# Reshaping a helical minibinder against a YybH family protein

The target was a bacterial protein of the YybH family, and the sequence used may represent just one domain. Its binding site was a patch where a helix, strands and their neighbouring loops came together, mixing hydrophobic and charged side chains. The binder was a helical miniprotein of 89 residues. All structures and binding outcomes here came from computation, with nothing measured at the bench.

Target sequence: MTKRDDETAIRAVFETLSAAFRERDAVRIARQYAPDALIYDLAPPLGHVGMDTKSLEAWLATWQGPIEHTIRDLRISTDGDLALAHSLVHVGATTKQGERAEWWMRATAGLRRANGGWKIVHEHTSVPFHMDGSFRAATDLEP

Starting binder: MSILELVEALIETTEILREGYGDRSEYLKEMFDRLLELLYKIKENLNNKEAFKKFIEAFEEYVGKAYGDGFFAAGAVLYKKLKEKIESQ

Co-folded model of the target and the binder:
Amino acid sequence: MTKRDDETAIRAVFETLSAAFRERDAVRIARQYAPDALIYDLAPPLGHVGMDTKSLEAWLATWQGPIEHTIRDLRISTDGDLALAHSLVHVGATTKQGERAEWWMRATAGLRRANGGWKIVHEHTSVPFHMDGSFRAATDLEP
Amino acid sequence: MSILELVEALIETTEILREGYGDRSEYLKEMFDRLLELLYKIKENLNNKEAFKKFIEAFEEYVGKAYGDGFFAAGAVLYKKLKEKIESQ
């Protein structure tokens, strides 16, 4: 396996994630993660293990239409069976009542190759805080 | 949307999330139960300004814990709209 082949396979993982969000496909989303992946999400708690399809289905059911998921500035570094990926991600969704939410966030992922495929074993997402004394999450930033 | 419609949307949203996350987290199940209790109570008191004030105070204690950022944001989006509607009446 060459580094070029590995980068192509890892880019396919992230392309699949974006498509699965647009298609509202919880199983396909979860399949990109190792079953024991450590996830540091935007919301409490500080972390959780695994990407659960039942929870994803519930989350999807609170929104209508495609979930916008667009990756920018994806950079991949590989060393053997491990990889590091980081990017900016735009997420957008509309409630069933037509109320809109969207933001840009930073994403860092660790991946491991096993059984011929790359899986996310760690994902960390964040938004900055406004450092003007408010400490509010900066959900209004754009690249 | 009317205040009633927003309260009903929040009930529906919260029940969906409770069903999906309840088996995985007793903490989240309890937080969703508290939010539902408050929502059903205010639904019975839509013409009472004192009830709305108490609702906002109690609901905000839990909203960030249960609806969360990103993963549960639909409830937070709807609550923001409900609060704006209450405060403009």

At the outset, the binder's helix 1 lay along the target's Lys54, Ser55, Ala58 and Thr62, while its helix 4 reached the target's Trp63, Thr95, Gln97 and Glu99. A script chose the changes, and each mutant was built on and compared with the best design so far, the working design. Changed residues always belonged to the binder.

## The loop before helix 4

With Phe71→Asp, the predicted association with the target seemed to hold. The phenylalanine had rested on the target's Trp59, whereas the aspartate lay against the target's Ala43, near the like charge of its Asp41. The binder shifted, bringing its Tyr21 onto the target's Trp59 and its Arg24 into a hydrogen bond with the target's His48. These gains may have offset the lost ring and the repulsion. The starting design stayed in place.

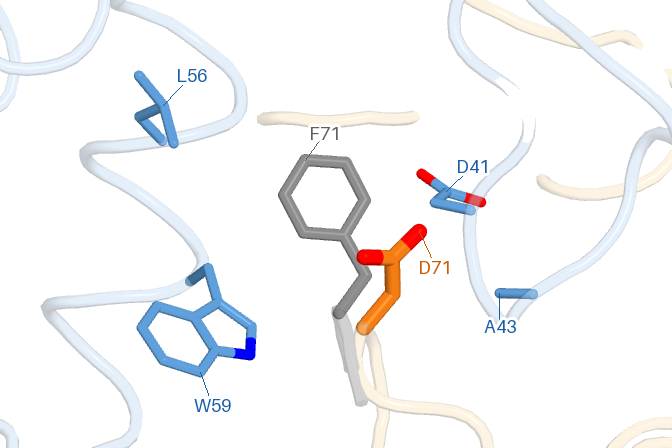
Phe71→Asp near the target's Asp41, Ala43, Leu56 and Trp59, with the old side chain gray, the new one orange and target residues blue. Each close-up shows one of several predicted models, with close polar atoms joined by dashes; a bond that most other predictions lack is treated as absent in the text.

Gly70→Pro was predicted to be an affinity-enhancing change. Glycine had only grazed the target's Leu42 and Trp59, but proline nestled against its Leu42 and Trp103. The ring probably helped both by covering hydrophobic surface and by stiffening the loop. The binder shifted, giving up some packing on the target's Thr95 while its Arg24 gained a salt bridge to the target's Asp41. This mutant became the working design.

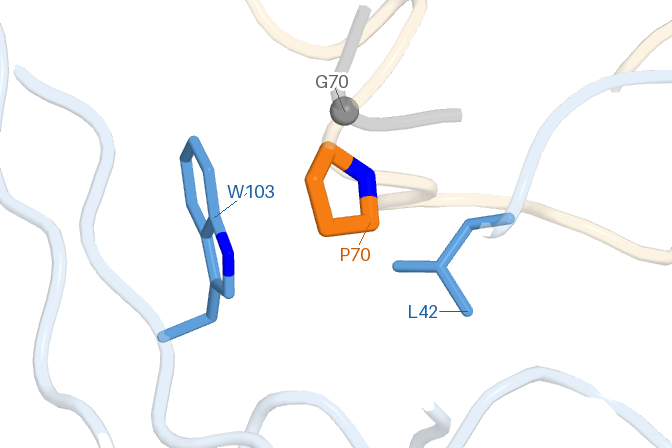
Gly70→Pro with the target's Leu42 and Trp103.

## Helix 4, helix 3 and the end of helix 1

For Leu78→Tyr, modelled affinity was similar to that of the working design. Leucine had leaned on the target's Gln97; tyrosine kept that contact, hydrogen-bonded to it and reached the target's Thr95. However, the binder's Ala9 left the target's Gln97 and its Val77 left the target's Ala101, so the exchange may simply have been even. It was not kept.

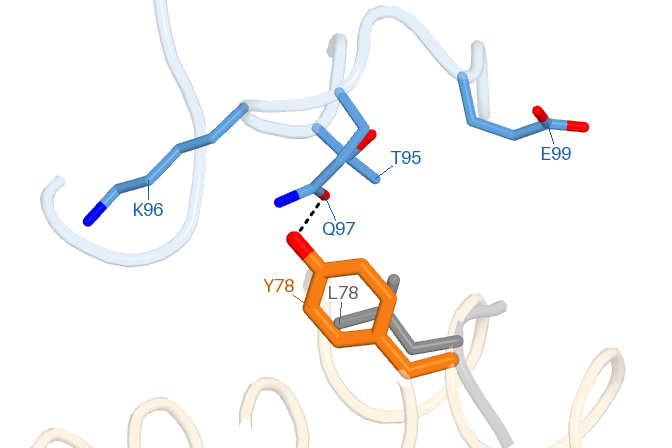
Leu78→Tyr with the target's Thr95, Lys96, Gln97 and Glu99.

Following Tyr67→Asp, the binder was expected to bind about as strongly as before. This helix 3 tyrosine had merely brushed the target's Ala137, and aspartate made no lasting contact. A backbone hydrogen bond from the binder's Gly64 to the target's Arg136 also disappeared, apparently at little cost. Tyr67 stayed.

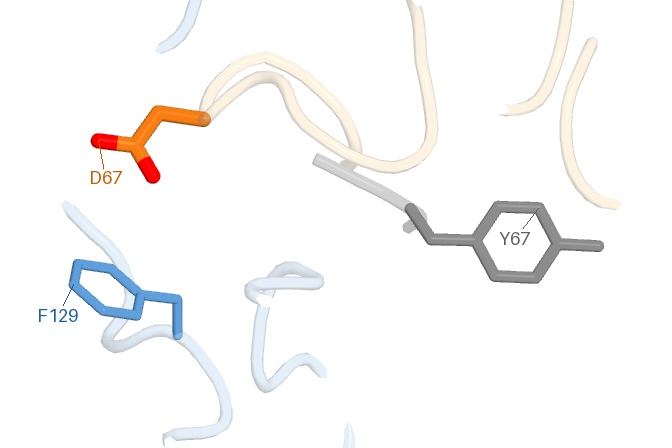
Tyr67→Asp near the target's Phe129, with the old binder laid onto the new pose.

Predicted affinity for Arg24→Tyr fell sharply. From the end of helix 1, the arginine had paired with the target's Asp41, lain along its Pro44 and Pro45, and hydrogen-bonded to its His48. Tyrosine offered only a hydrogen bond to the target's Ser55, and the binder's Leu28 came away from the target's Pro44. A neutral, rigid ring presumably could not replace a flexible, positively charged side chain here, and the mutant was dropped.

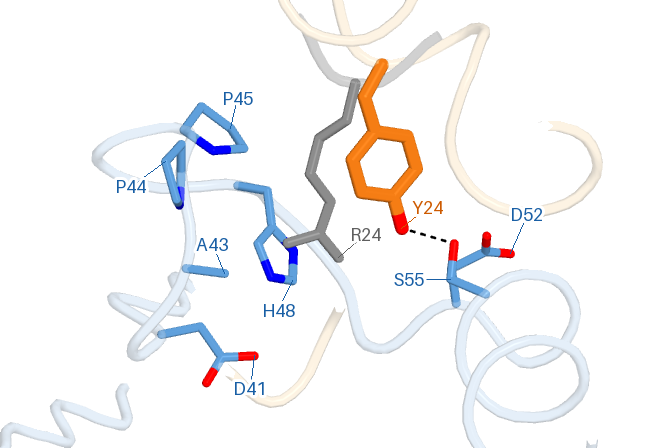
Arg24→Tyr among the target's Asp41, Ala43, Pro44, Pro45, His48, Asp52 and Ser55.

The Ala9→Val + Ala73→Gly mutant gripped the target less tightly in the model. Valine touched the target's Gln97 just as alanine had. In helix 4, Ala73 had sat against the target's Trp63 and Trp103, whereas glycine hardly reached the surface. The salt bridge from the binder's Glu12 to the target's Lys96 also broke. Losing a methyl group and weakening a helix could explain the decline, but the changes were not tested separately. Neither was kept.

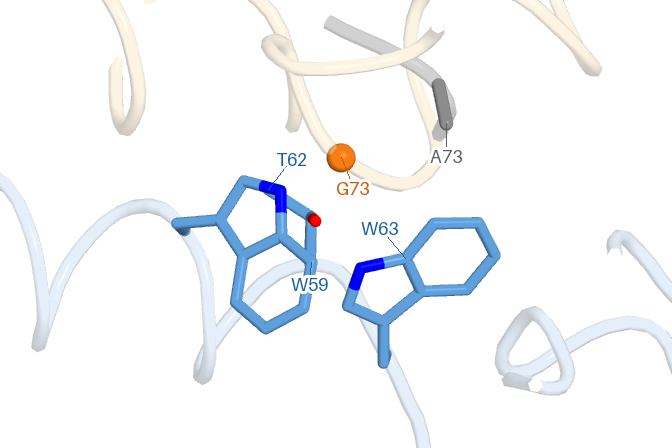
Ala73→Gly near the target's Trp59, Thr62 and Trp63, with the old binder laid onto the new pose.

With Ala58→Leu + Lys65→Gly, the computed association seemed unchanged. Position 58 of the binder had no regular contact with either side chain, and glycine at 65 skimmed the area around the target's Phe135 and Arg136 much as lysine had. Both helix 3 positions looked peripheral, and the working design stood.

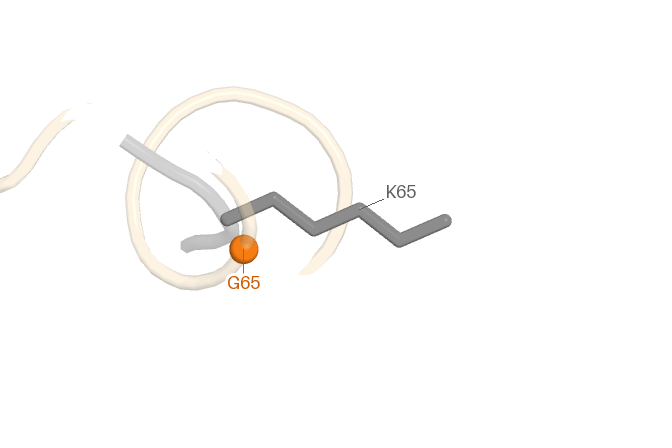
Lys65→Gly, with no target residue close enough to draw.

Val77→Tyr was predicted to be a strongly affinity-reducing change. Valine had fitted against the target's strand residues Glu99 and Ala101, while tyrosine made only glancing contact with its Arg100. The space probably suited a compact side chain, so that added bulk gave less packing. Val77 was retained.

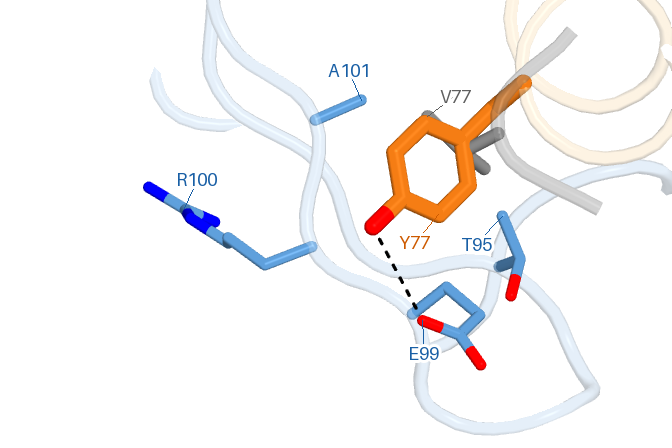
Val77→Tyr with the target's Thr95, Glu99, Arg100 and Ala101.

## Helix 1 and the flanking contacts

For Arg24→Ser, modelled affinity was far lower than that of the working design. Serine kept none of the arginine's contacts with the target's Asp41, Pro44, Pro45 and His48. The binder's Leu28 again left the target's Pro44, and its Glu60 and Gly64 let go of the target's Arg136. Since a small side chain failed as a large one had, bulk alone was an unlikely explanation, and the mutant was discarded.

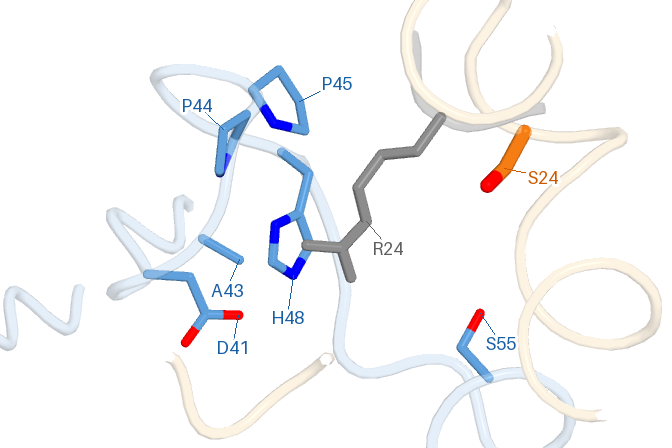
Arg24→Ser among the target's Asp41, Ala43, Pro44, Pro45, His48 and Ser55.

Following Gly22→Ala + Ile56→Phe, the binder was predicted to bind about as well as before. Neither position engaged the target, before or after. Nearby, the binder's Leu17 took over from its Tyr21 on the target's Trp59, and its Ser25 met the target's Pro44. This rearrangement brought no apparent benefit, and the pair was left behind.

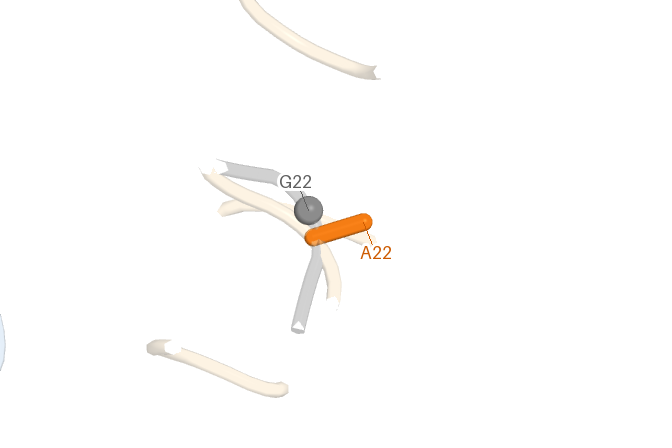
Gly22→Ala, with no target residue near enough to show.

Predicted affinity for Ala74→Met + Val77→Leu dropped steeply. Methionine preserved alanine's packing on the target's Thr62 and Trp63 and extended to its Thr95. Leucine, though, lost valine's close fit on the target's Glu99 and Ala101, and the binder's Ile16 lifted off the target's Thr62. That agreed with a size limit at position 77, although methionine may have shared the blame. Both were rejected.

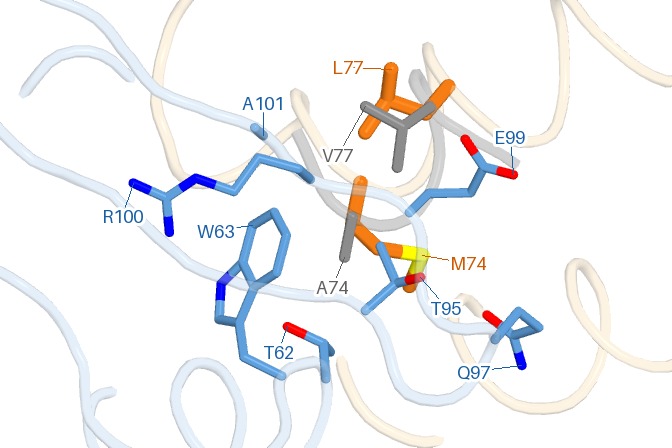
Ala74→Met + Val77→Leu with the target's Thr62, Trp63, Thr95, Glu99 and Ala101.

The Arg24→Asn + Asp69→Ile mutant was modelled as gripping the target much less tightly. Asparagine, like tyrosine, traded the arginine's network for a hydrogen bond to the target's Ser55. Asp69 had only brushed the target's Leu42, and isoleucine found no stable partner. Given the earlier single changes at position 24, losing arginine was probably enough to explain the result, though isoleucine's own effect remained unknown. The pair was not adopted.

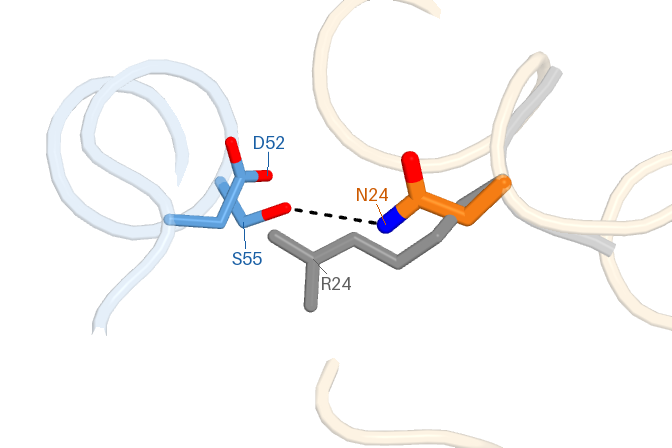
Arg24→Asn near the target's Asp52 and Ser55, with the old binder laid onto the new pose.

## The faces of helices 2, 3 and 4

With Tyr27→Ile + Ala73→Phe, the predicted association deteriorated markedly. Tyr27 in helix 2 had covered the target's Pro44, which isoleucine no longer held. Phenylalanine lost alanine's seat on the target's Trp63 and Trp103, only grazing the former. Together with the glycine mutant, this suggested that position 73 had room for about a methyl group, but each test included a second change. The working design remained.

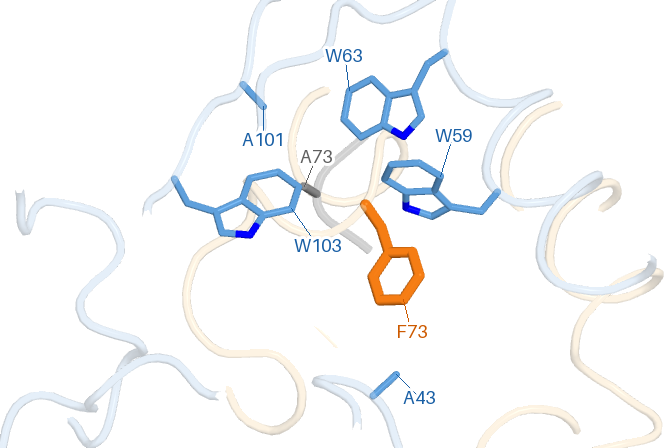
Ala73→Phe with the target's Ala43, Trp59, Trp63, Ala101 and Trp103.

Glu60→Trp + Lys65→Tyr was computed to be a heavily affinity-reducing pair. Tryptophan replaced a salt bridge to the target's Arg136 with packing against it, while tyrosine stayed as marginal as lysine. Farther off, the binder's Arg24 lost the target's Pro45 and its Leu28 lost the target's Pro44. The bulky rings may have disturbed how the binder sat, but the contacts did not single out either. Neither was carried forward.

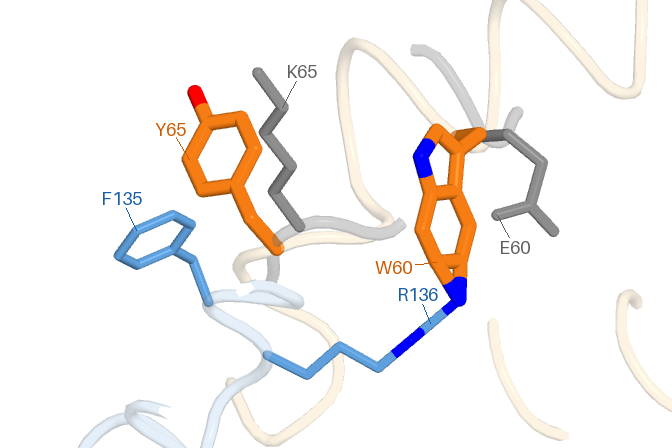
Glu60→Trp + Lys65→Tyr with the target's Phe135 and Arg136.

For Lys81→Asn, expected affinity was lower than that of the working design. Lysine had lain against the target's Glu99; asparagine hydrogen-bonded to it instead, and the binder's Ile16 lost the target's Thr62. A long, positive side chain plausibly suited this acidic neighbour better than a short, neutral one, so Lys81 stayed.

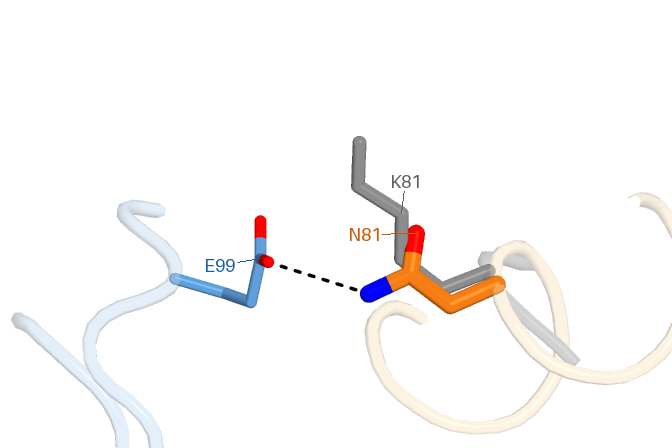
Lys81→Asn with the target's Glu99.

Following Ala66→Tyr, predicted binding was about as strong as before. Alanine had skirted the target's Ala137, and tyrosine did no more with its Phe135. The ring apparently found nothing useful to cover, and it was not kept.

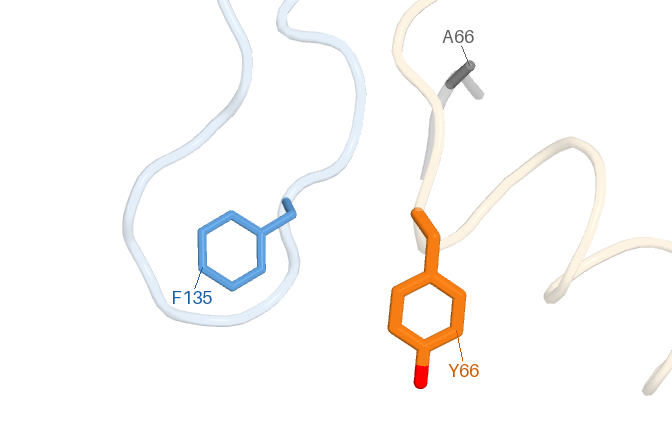
Ala66→Tyr near the target's Phe135, with the old binder laid onto the new pose.

## Helix 1 and the loop before helix 4

Predicted affinity for Asp23→Glu + Phe71→Asp went up. Asp23 had been almost out of reach of the target's Lys54, and the longer glutamate formed a salt bridge with it. Phe71 had by now been resting on the target's Ala43. Aspartate packed on the target's Leu42 and Ala43, hydrogen-bonded to the latter's backbone, and used its own backbone to bond to the target's Trp59. The binder's Arg24 gained a salt bridge to the target's Asp52, while its Glu60 lost the one to the target's Arg136.

Phe71→Asp had been neutral in the starting design, so the gain could have come from Glu23, from aspartate sitting differently beside Pro70, or from both. This mutant became the working design.

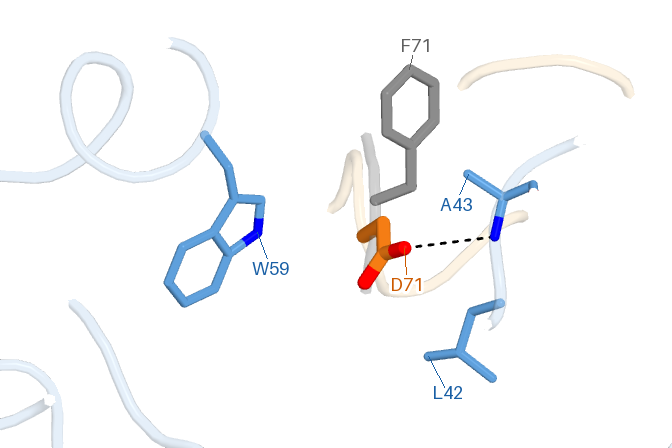
Phe71→Asp with the target's Leu42, Ala43 and Trp59.

The Leu17→Asn mutant was predicted to grip the target far less tightly. Leucine had packed on the target's Thr62, which asparagine scarcely touched. The binder's Tyr21 also left the target's Ala43, and its Arg24 lost the target's Asp52. A polar amide probably could not supply the hydrophobic packing that seated helix 1, and Leu17 was retained.

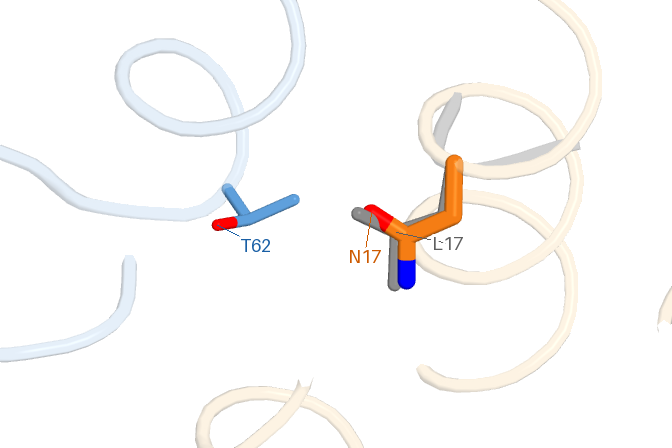
Leu17→Asn with the target's Thr62.

## What this target wants

The best design carried Asp23→Glu + Gly70→Pro + Phe71→Asp. It was predicted to bind far better than the starting binder, with a confidently modelled interface.

Final binder: MSILELVEALIETTEILREGYGERSEYLKEMFDRLLELLYKIKENLNNKEAFKKFIEAFEEYVGKAYGDPDFAAGAVLYKKLKEKIESQ

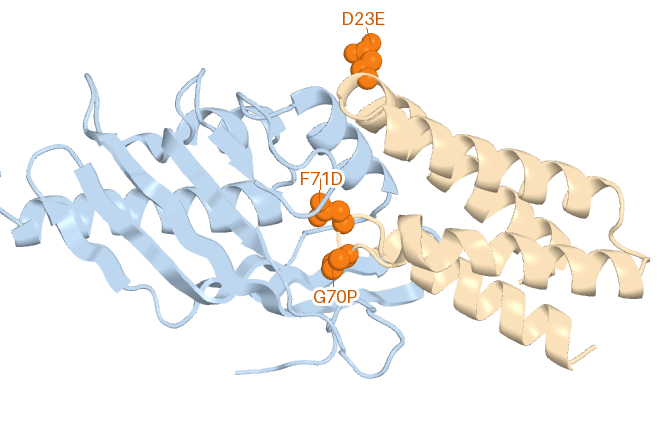
The final complex, with the target pale blue, the binder pale orange and side chains that differ from the start as orange spheres.

The predictions favored arginine at binder position 24, where it paired with the target's Asp41 and Asp52 and reached its His48 and the loop from Ala43 to Pro45. They favored proline at 70, against the target's Leu42 and Trp103, and hydrophobic leucine at 17, on the target's Thr62. Glu23 facing the target's Lys54 and Asp71 bonding to the backbone of its Ala43 were supported as a pair, with Pro70 present.

On helix 4, the models preferred compact valine at 77 and a long, positive lysine at 81, by the target's Glu99. Alanine at 73 and 74, against the target's Trp63, and tyrosine at 27, on its Pro44, also looked worth keeping, though that evidence came only from paired changes.

The predictions argued against replacing Arg24, making position 17 polar, enlarging the small side chains on helix 4, or adding large aromatics at 60 and 65 together. Changes at the margins, such as positions 66, 67 and 78, were tolerated but brought no predicted gain.